# Nanobody mutations against a Porphyromonas Rieske domain protein

The target was a Rieske domain-containing protein from Porphyromonas, and the sequence used may cover just one domain.

Target sequence: MNTIMKSLRSLVTASGLFFFVSCGSSPEPHPLPEAPARLTLDLSGEAYVLRTPLGTLEVRSPRTMDERVGVGGIVIVHGIPQGGSSGYYAYDMACPIEAPELSVIEPYKGNEHEGLILYRCPSCGEVYELGLGIGNPIRGLGRHPLRQYTAILSGELLHISNRR

The site consisted mostly of target loops, including Thr52–Pro53, Gly79–Gly84 and the stretch around Glu114–Leu116. Hydrophobic residues such as Leu54, Ile80, Leu132 and Ile138 lay alongside the polar Gln82, Glu129 and Asn136. The binder was a 121-residue nanobody, numbered here sequentially rather than by an antibody scheme.

Starting binder: QVQLQESGGGLVQAGGSLRLSCAASGTLSKYNVLGWYRQAPGKEREFVAAITHVRITSYADSVKGRFTISRDNAKNTVYLQMNSLKPEDTAVYYCAVFRLSLAAGTIHEYWGQGTQVTVSS

The two are predicted to dock like this:
């Protein structure tokens, strides 16, 4: 059985099916488990802080029966527009380095980082930049950005849902 | 206010390299984010790379490790070094700069005209 499995691996390496056998060159899936995200935020009301550049809002638990907040809660930011976006971005607050252990990122304030939206994992110390619509780590401790959700502005309502 | 002019685009074979330049008519240091974006035919414009006023860089996953953004303050120019080019990198590449006006509570954005990059196999 094991000998046959090695032979079959040789036969199937011609496609992306085996796929992620290639050493270090294939993209890895995001470490967070799949979790639903569904929020609607009112920028004229409870989410007013998001109208200001660099504004942030965290939703750590569902506020209604219909709300879903991903793995670690959702942080929403008013950052820099990046093609096809209104400049609002939403991220899961669970640190991908710590997955499957839950570590929730928190605001990081450094004097040298004025004008940026930074969050830090309290467990591993990675810092993520949230304002550019990617959620990239900037300390180099990990290689995955934060899990990102779709944020679509419709009038004064900001709708957050899972990305495809 | 600022005018941006991209250059360095063209036709290149897969695996090749190009360096895009974006010359600004004014001082780049007053902008919080300098970035490169691209748009392929029939697709939405997408983020490629950005550099902040404190030189924090960010890259789209599809270009990480192959592209490098940099800036030269003396020349008021931002660059995109593109290595290991693939046919999928074929697009019009745009330079953009963003200024955060905290007093006005707004983000001002300025875009270049774009430069074509075509990667043939």
């Amino acid at each position: 059985m094991n000998t046959i499995m090695k032979s079959l691996r040789s036969l199937v390496t011609a496609s992306g099916l085996f796929f992620f056998v290639s050493c270090g060159s294939s993209p890895e899936p995001h470490p967070l488990p799949e979790a639903p995200a569904r929020l609607t935020l009112d920028l004229s009301g409870e989410a007013y802080v998001l109208r200001t550049p660099l504004g942030t809002l965290e939703v750590r638990s569902p506020r209604t029966m219909d709300e879903r907040v991903g793995v670690g809660g959702i942080v929403i930011v008013h950052g820099i527009p990046q093609g096809g976006s209104s400049g609002y971005y939403a991220y899961d607050m669970a640190c991908p380095i710590e997955a499957p252990e839950l570590s929730v990122i928190e605001p990081y304030k450094g004097n040298e980082h004025e004008g940026l939206i930074l969050y830090r994992c309290p467990s591993c110390g990675e810092v993520y930049e949230l304002g550019l619509g990617i959620g990239n780590p900037i300390r180099g401790l990990g290689r995955h950005p934060l899990r990102q959700y779709t944020a679509i502005l419709s009038g004064e309502l900001l709708h957050i849902s899972n990305r495809r | 206010q600022v005018q941006l002019q991209e250059s360095g685009g063209g036709l290149v074979q897969a695996g090749g390299s190009l360096r895009l330049s974006c010359a600004a008519s004014g001082t780049l240091s007053k902008y919080n984010v300098l970035g490169w974006y691209r748009q392929a035919p029939g697709k939405e414009r997408e983020f490629v790379a950005a550099i902040t006023h404190v030189r924090i860089t960010s890259y789209a996953d599809s270009v990480k490790g192959r592209f490098t953004i940099s800036r030269d303050n003396a020349k008021n120019t931002v660059y995109l070094q593109m290595n290991s080019l693939k046919p999928e990198d074929t697009a019009v590449y745009y330079c953009a700069v963003f200024r955060l006006s905290l007093a006005a509570g707004t983000i001002h954005e300025y875009w270049g005209q774009g430069t074509q990059v075509t990667v043939s196999s």

Every structure and outcome below was computed, and none was measured in a lab. Each candidate was built on and compared with the template, meaning the best design up to that point.

## CDR3 and CDR2 around the site

The first candidate, E109D, shortened binder Glu109 in CDR3, which only grazed target Pro81. The prediction was a large regression from the template. No reliable pose emerged, and so faint an original contact did not explain the loss.

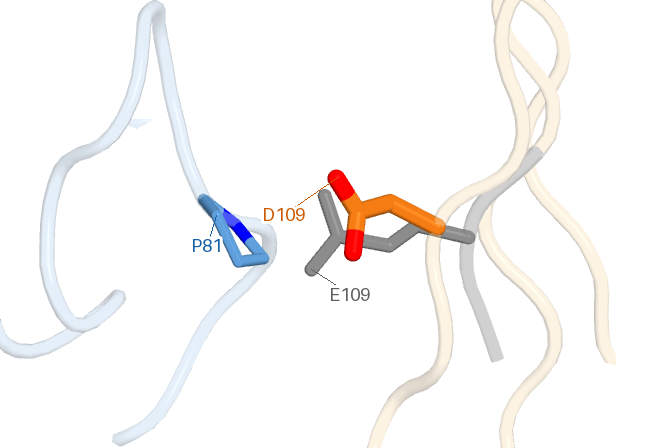
E109D near target Pro81, with the old side chain gray, the new one orange and target residues blue. Each close-up shows one of several predicted models, with close polar atoms joined by dashes; some don't hold up in repeat predictions, and the text doesn't count them.

Y59S replaced binder Tyr59 in CDR2, whose backbone hydrogen-bonded to target Asn136. Carrying it, the binder was predicted to bind like the template, which stayed. Ser59 kept the bond, and binder Ile56 picked up target Glu112. The ring was probably dispensable because the bond came from the main chain.

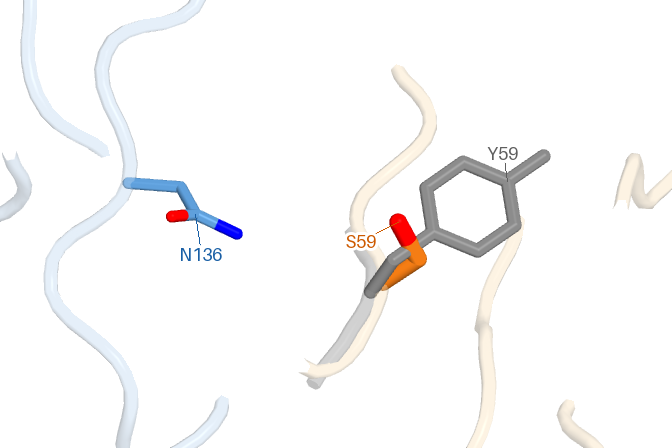
Y59S beside target Asn136.

I56Y/F98S changed binder Ile56, which lay against target Ile138, and binder Phe98, which rested on target Ile80. Predicted binding worsened sharply. The model found no convincing pose. Two hydrophobic contacts had been disturbed together, so neither mutation could be blamed alone.

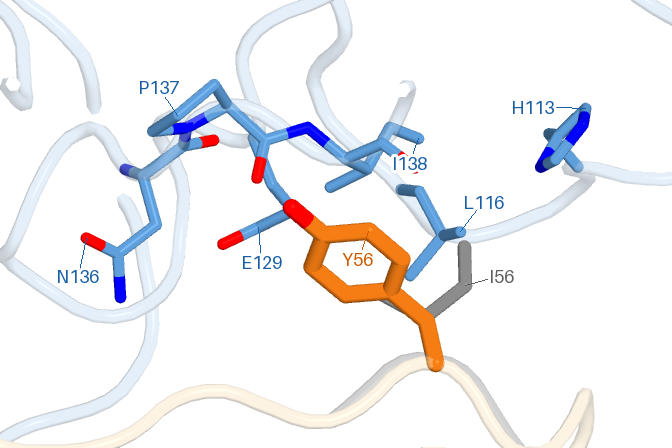
I56Y laid onto the earlier pose, near target Leu116, Glu129 and Ile138.

T106F/E109M altered binder Thr106 and Glu109, which brushed target Pro53 and Pro81 respectively. With this pair, the binder likely ranked below the template. Phe106 still hardly reached Pro53, while Met109 packed against Pro81. The added contact did not explain the decline, though both candidates lacking Glu109 had now fared worse.

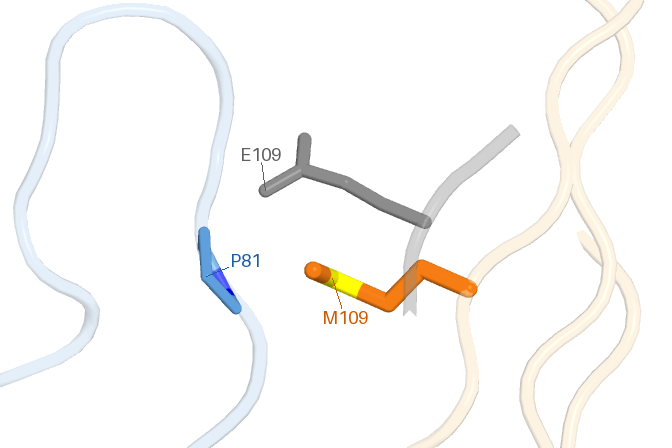
E109M beside target Pro81.

S58G/L100W changed binder Ser58, hydrogen-bonded to target Asn136, and binder Leu100, packed against target Pro53 and Leu54. The variant gained predicted affinity and became the template. Gly58 only skimmed target Leu132, Ile134 and Asn136. Trp100 lay against target Leu54, Ile80 and Gly115 and hydrogen-bonded to the Gly115 backbone, while binder Ile107 lost Ile80. The indole's reach or the room left by glycine might have helped, but the two were not separated.

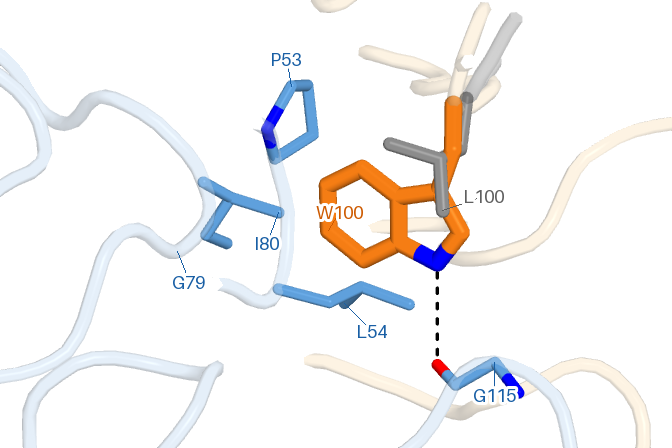
L100W among target Pro53, Leu54, Ile80 and Gly115.

## CDR2 beside target Glu129 and Ile138

I56A trimmed binder Ile56, which in this template packed against target Glu129 and Ile138. The model showed a steep regression. It gave no dependable pose, plausibly because a methyl group could not fill the space isoleucine had occupied.

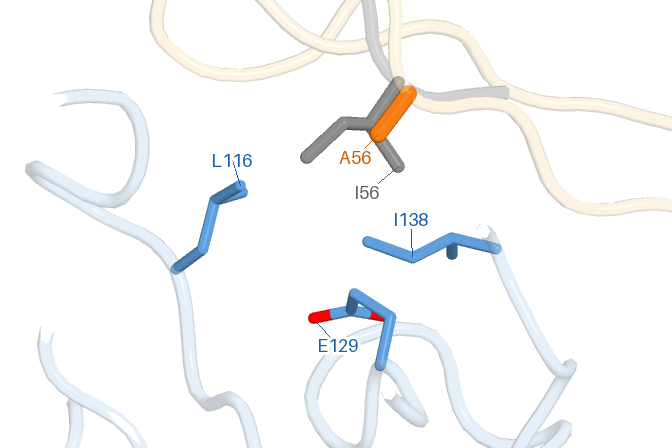
I56A near target Leu116, Glu129 and Ile138.

I56L swapped the same binder residue, with its contacts to target Glu129 and Ile138, for its isomer. The binder was expected to bind far worse than the template. It could not be placed with confidence. Leucine matches isoleucine in size and hydrophobicity, so shape, particularly branching at the beta carbon, probably mattered.

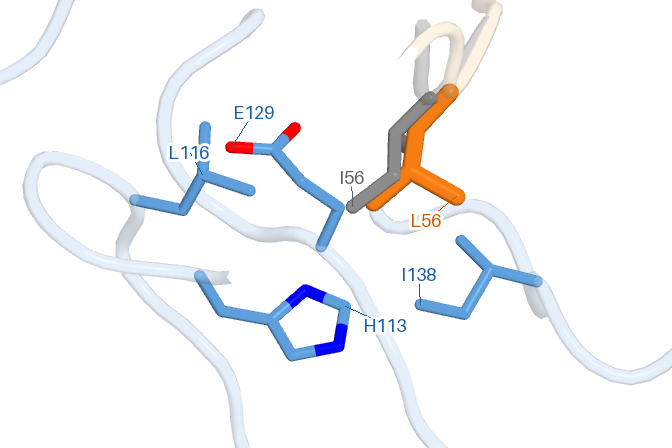
I56L near target Leu116, Glu129 and Ile138.

I56L/G58N repeated that swap and also replaced binder Gly58, which lightly touched target Leu132, Ile134 and Asn136. The computed verdict was much weaker binding. The pose was again uncertain, and since I56L had done this alone, little could be learned about Asn58.

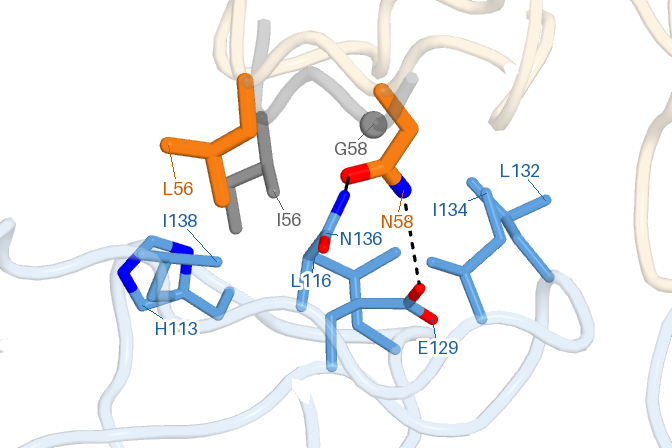
G58N and I56L near target Glu129, Leu132, Asn136 and Ile138.

## CDR3 beside target Pro53 and Gly115

W100H replaced binder Trp100, which contacted target Leu54, Ile80 and Gly115 and bonded to the Gly115 backbone. With histidine, the binder likely ranked far below the template. No trustworthy pose resulted. Leucine and tryptophan had both been accommodated, so histidine may have been too polar for this patch.

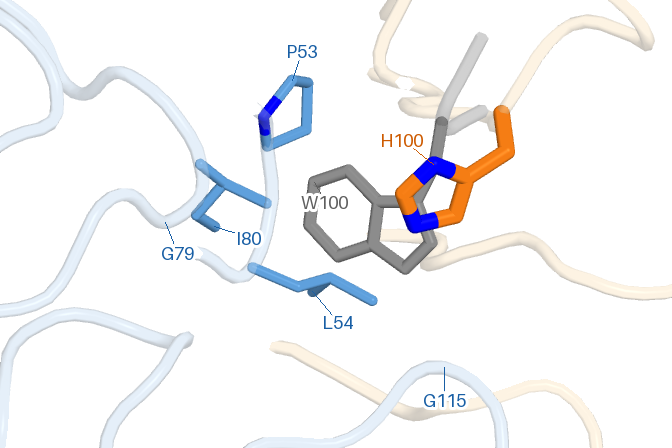
W100H laid onto the earlier pose, among target Leu54, Ile80 and Gly115.

L102D put a charge at binder Leu102, which sat against target Pro53. The variant lost a great deal of predicted affinity. Asp102 made no lasting target contact, and binder Trp100 lost its bond to target Gly115. A carboxylate presumably favored water over the proline ring, unsettling the nearby loop.

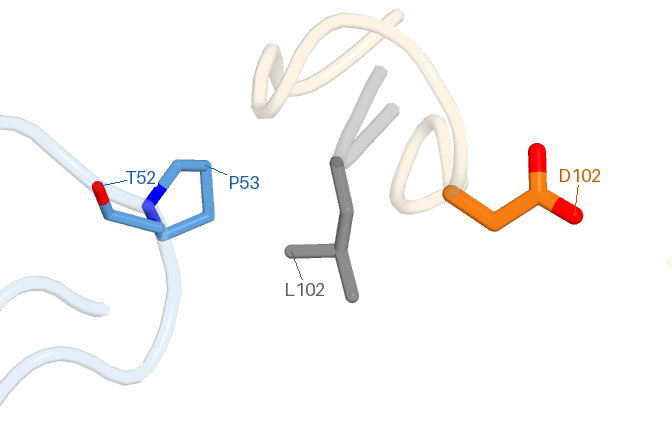
L102D near target Thr52 and Pro53.

## CDR2 and CDR3 from target Asn136 to Glu114

G58N alone added a side chain at binder Gly58, just within reach of target Leu132, Ile134 and Asn136. This was modelled as a major regression. No reliable pose was found. As serine and glycine had both fitted, asparagine was probably too large.

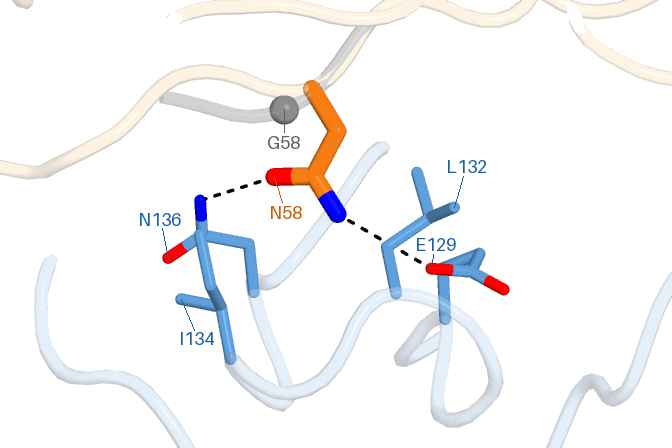
G58N near target Leu132, Ile134 and Asn136.

G58N/G105S paired that mutation with one at binder Gly105, which grazed target Arg51 and Pro53. The binder was predicted to bind far worse than the template. Its placement remained uncertain. G58N sufficed to account for this, leaving the effect of Ser105 unknown.

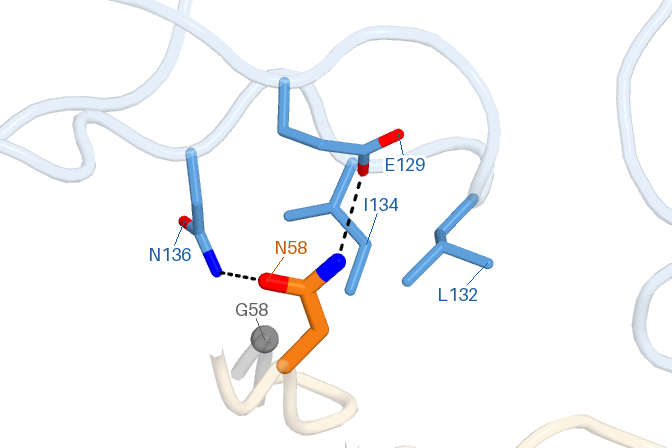
G58N, from the double mutant, near target Leu132, Ile134 and Asn136.

H53S replaced binder His53, which hydrogen-bonded to the backbone of target Glu114 and leaned on target Leu116. Computed binding worsened greatly. There was no convincing pose. Serine was likely too short to supply either the bond or the ring's packing.

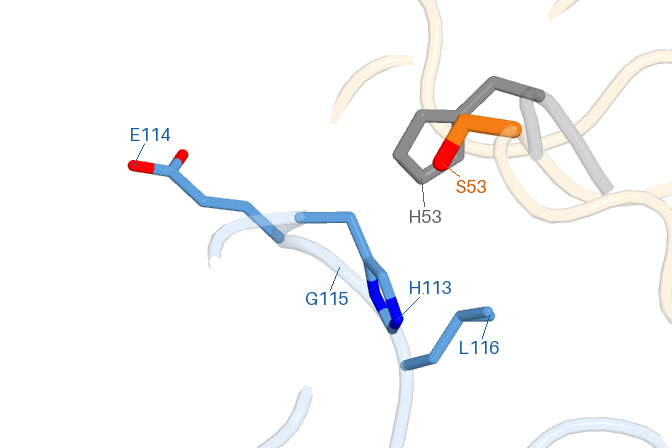
H53S beside target Glu114, Gly115 and Leu116.

V54R/F98L changed binder Val54, in faint contact with target Glu112 and Leu116, and binder Phe98, packed on target Ile80 and Pro81. The pair likely placed the binder far below the template. The model settled on no pose. Losing the aromatic ring or adding a bulky charge could each have been responsible.

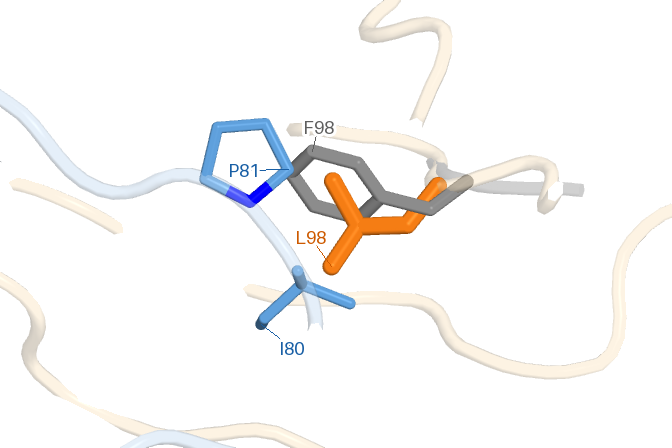
F98L laid onto the earlier pose, beside target Ile80 and Pro81.

## CDR3 between target Pro53 and Pro81, and its neighbors

I107M replaced binder Ile107, which packed against target Pro53 and Pro81. The variant gained a great deal of predicted affinity and became the template. Met107 kept both prolines. Elsewhere, binder Tyr37 reached target Gly83, binder Trp100 reached target Pro53, and binder Phe47 traded target Gln82 for Ile80. The flexible, unbranched methionine may have let the surrounding interface settle more closely.

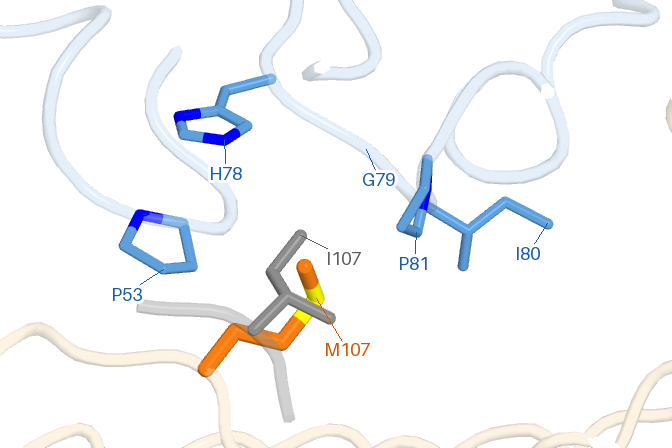
I107M among target Pro53, Ile80 and Pro81.

M107P put proline in place of binder Met107, which spanned target Pro53 and Pro81. The prediction was a severe regression. The binder adopted a different pose, with Pro107 against target Thr52, Leu54 and Gly55. Proline's short, rigid ring probably could not bridge the target's prolines and may have reshaped CDR3.

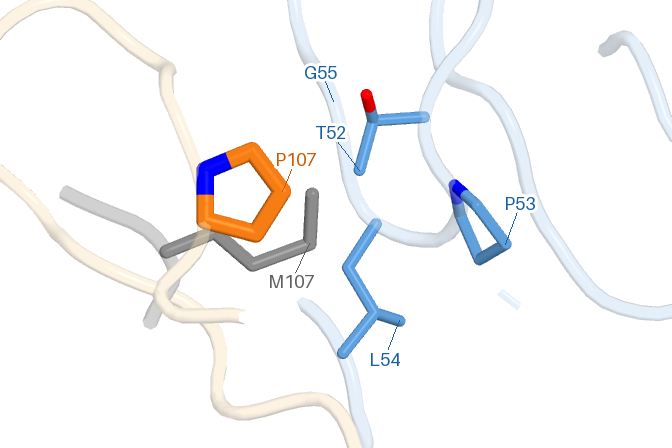
M107P, with the old binder laid onto the new pose, near target Thr52, Leu54 and Gly55.

I56N/L102Y changed binder Ile56, against target Glu129 and Ile138, and binder Leu102, by then against target Leu54. The binder was expected to bind much worse than the template. Asn56 kept only Ile138, and Tyr102 moved to target Glu114. Binder Val54 and Thr57 gained contacts with target Glu112 and Asn136 respectively. However, binder Thr52 lost target Leu132, Trp100 its bond to target Gly115, and Met107 its hold on target Pro81. Either mutation could have loosened the fit.

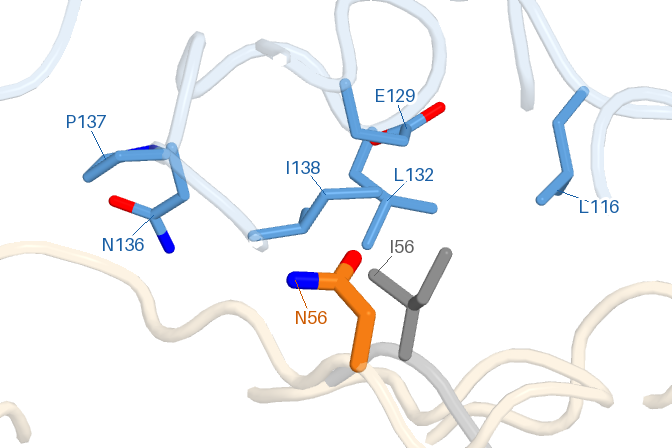
I56N near target Glu129, Asn136 and Ile138.

R99K/W100L changed binder Arg99, which had no persistent target contact, and binder Trp100, which touched target Pro53, Leu54, Ile80 and Gly115 and bonded to the Gly115 backbone. Predicted binding improved, and this became the template. Lys99 likewise stayed off the target, and Leu100 only brushed Pro53, Leu54 and Gly115. Binder Tyr31 in CDR1 now hydrogen-bonded to target Glu114 and packed against it and Gly115, while binder Arg45 and Phe47 lost target Gly83 and Ile80 respectively. Removing the indole may have made room for Tyr31, although neither mutation was tested alone.

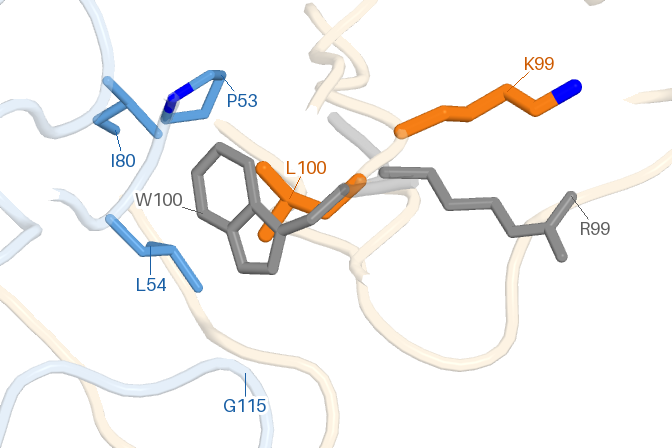
W100L and R99K with target Pro53, Leu54, Ile80 and Gly115.

## The whole interface

That last template was the best design overall, carrying S58G/R99K/I107M with position 100 back at leucine. Its modelled interface was confident, and it was predicted to bind far better than the starting nanobody.

Final binder: QVQLQESGGGLVQAGGSLRLSCAASGTLSKYNVLGWYRQAPGKEREFVAAITHVRITGYADSVKGRFTISRDNAKNTVYLQMNSLKPEDTAVYYCAVFKLSLAAGTMHEYWGQGTQVTVSS

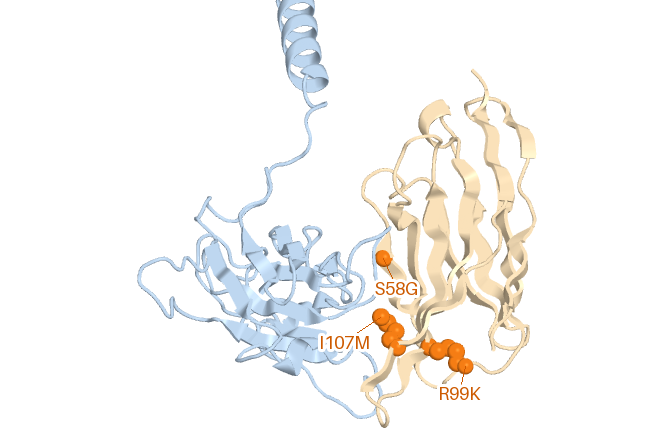
The final complex, with the target pale blue, the binder pale orange and side chains differing from the start as orange spheres.

The predictions favored a closely fitted, largely hydrophobic surface. In the binder's CDR3, they favored flexible Met107 against target Pro53 and Ile80, aromatic Phe98 on target Ile80 and Pro81, and nonpolar residues at 100 and 102. Phe98 was only ever changed in pairs, so its case was less direct. In CDR2, they favored beta-branched Ile56 against target Glu129 and Ile138, His53 reaching the target Glu114 backbone, and a very small residue at 58. Binder Tyr31 and Tyr37 added hydrogen bonds to target Glu114 and Pro81, while binder Val33, Ala50 and Thr52 covered target Leu132.

On the binder, the predictions argued against replacing Ile56, even with leucine, and against shortening His53 or Glu109. They also disfavored asparagine at 58, histidine at 100, aspartate at 102 and proline at 107. Extra contacts alone were a poor guide to predicted binding.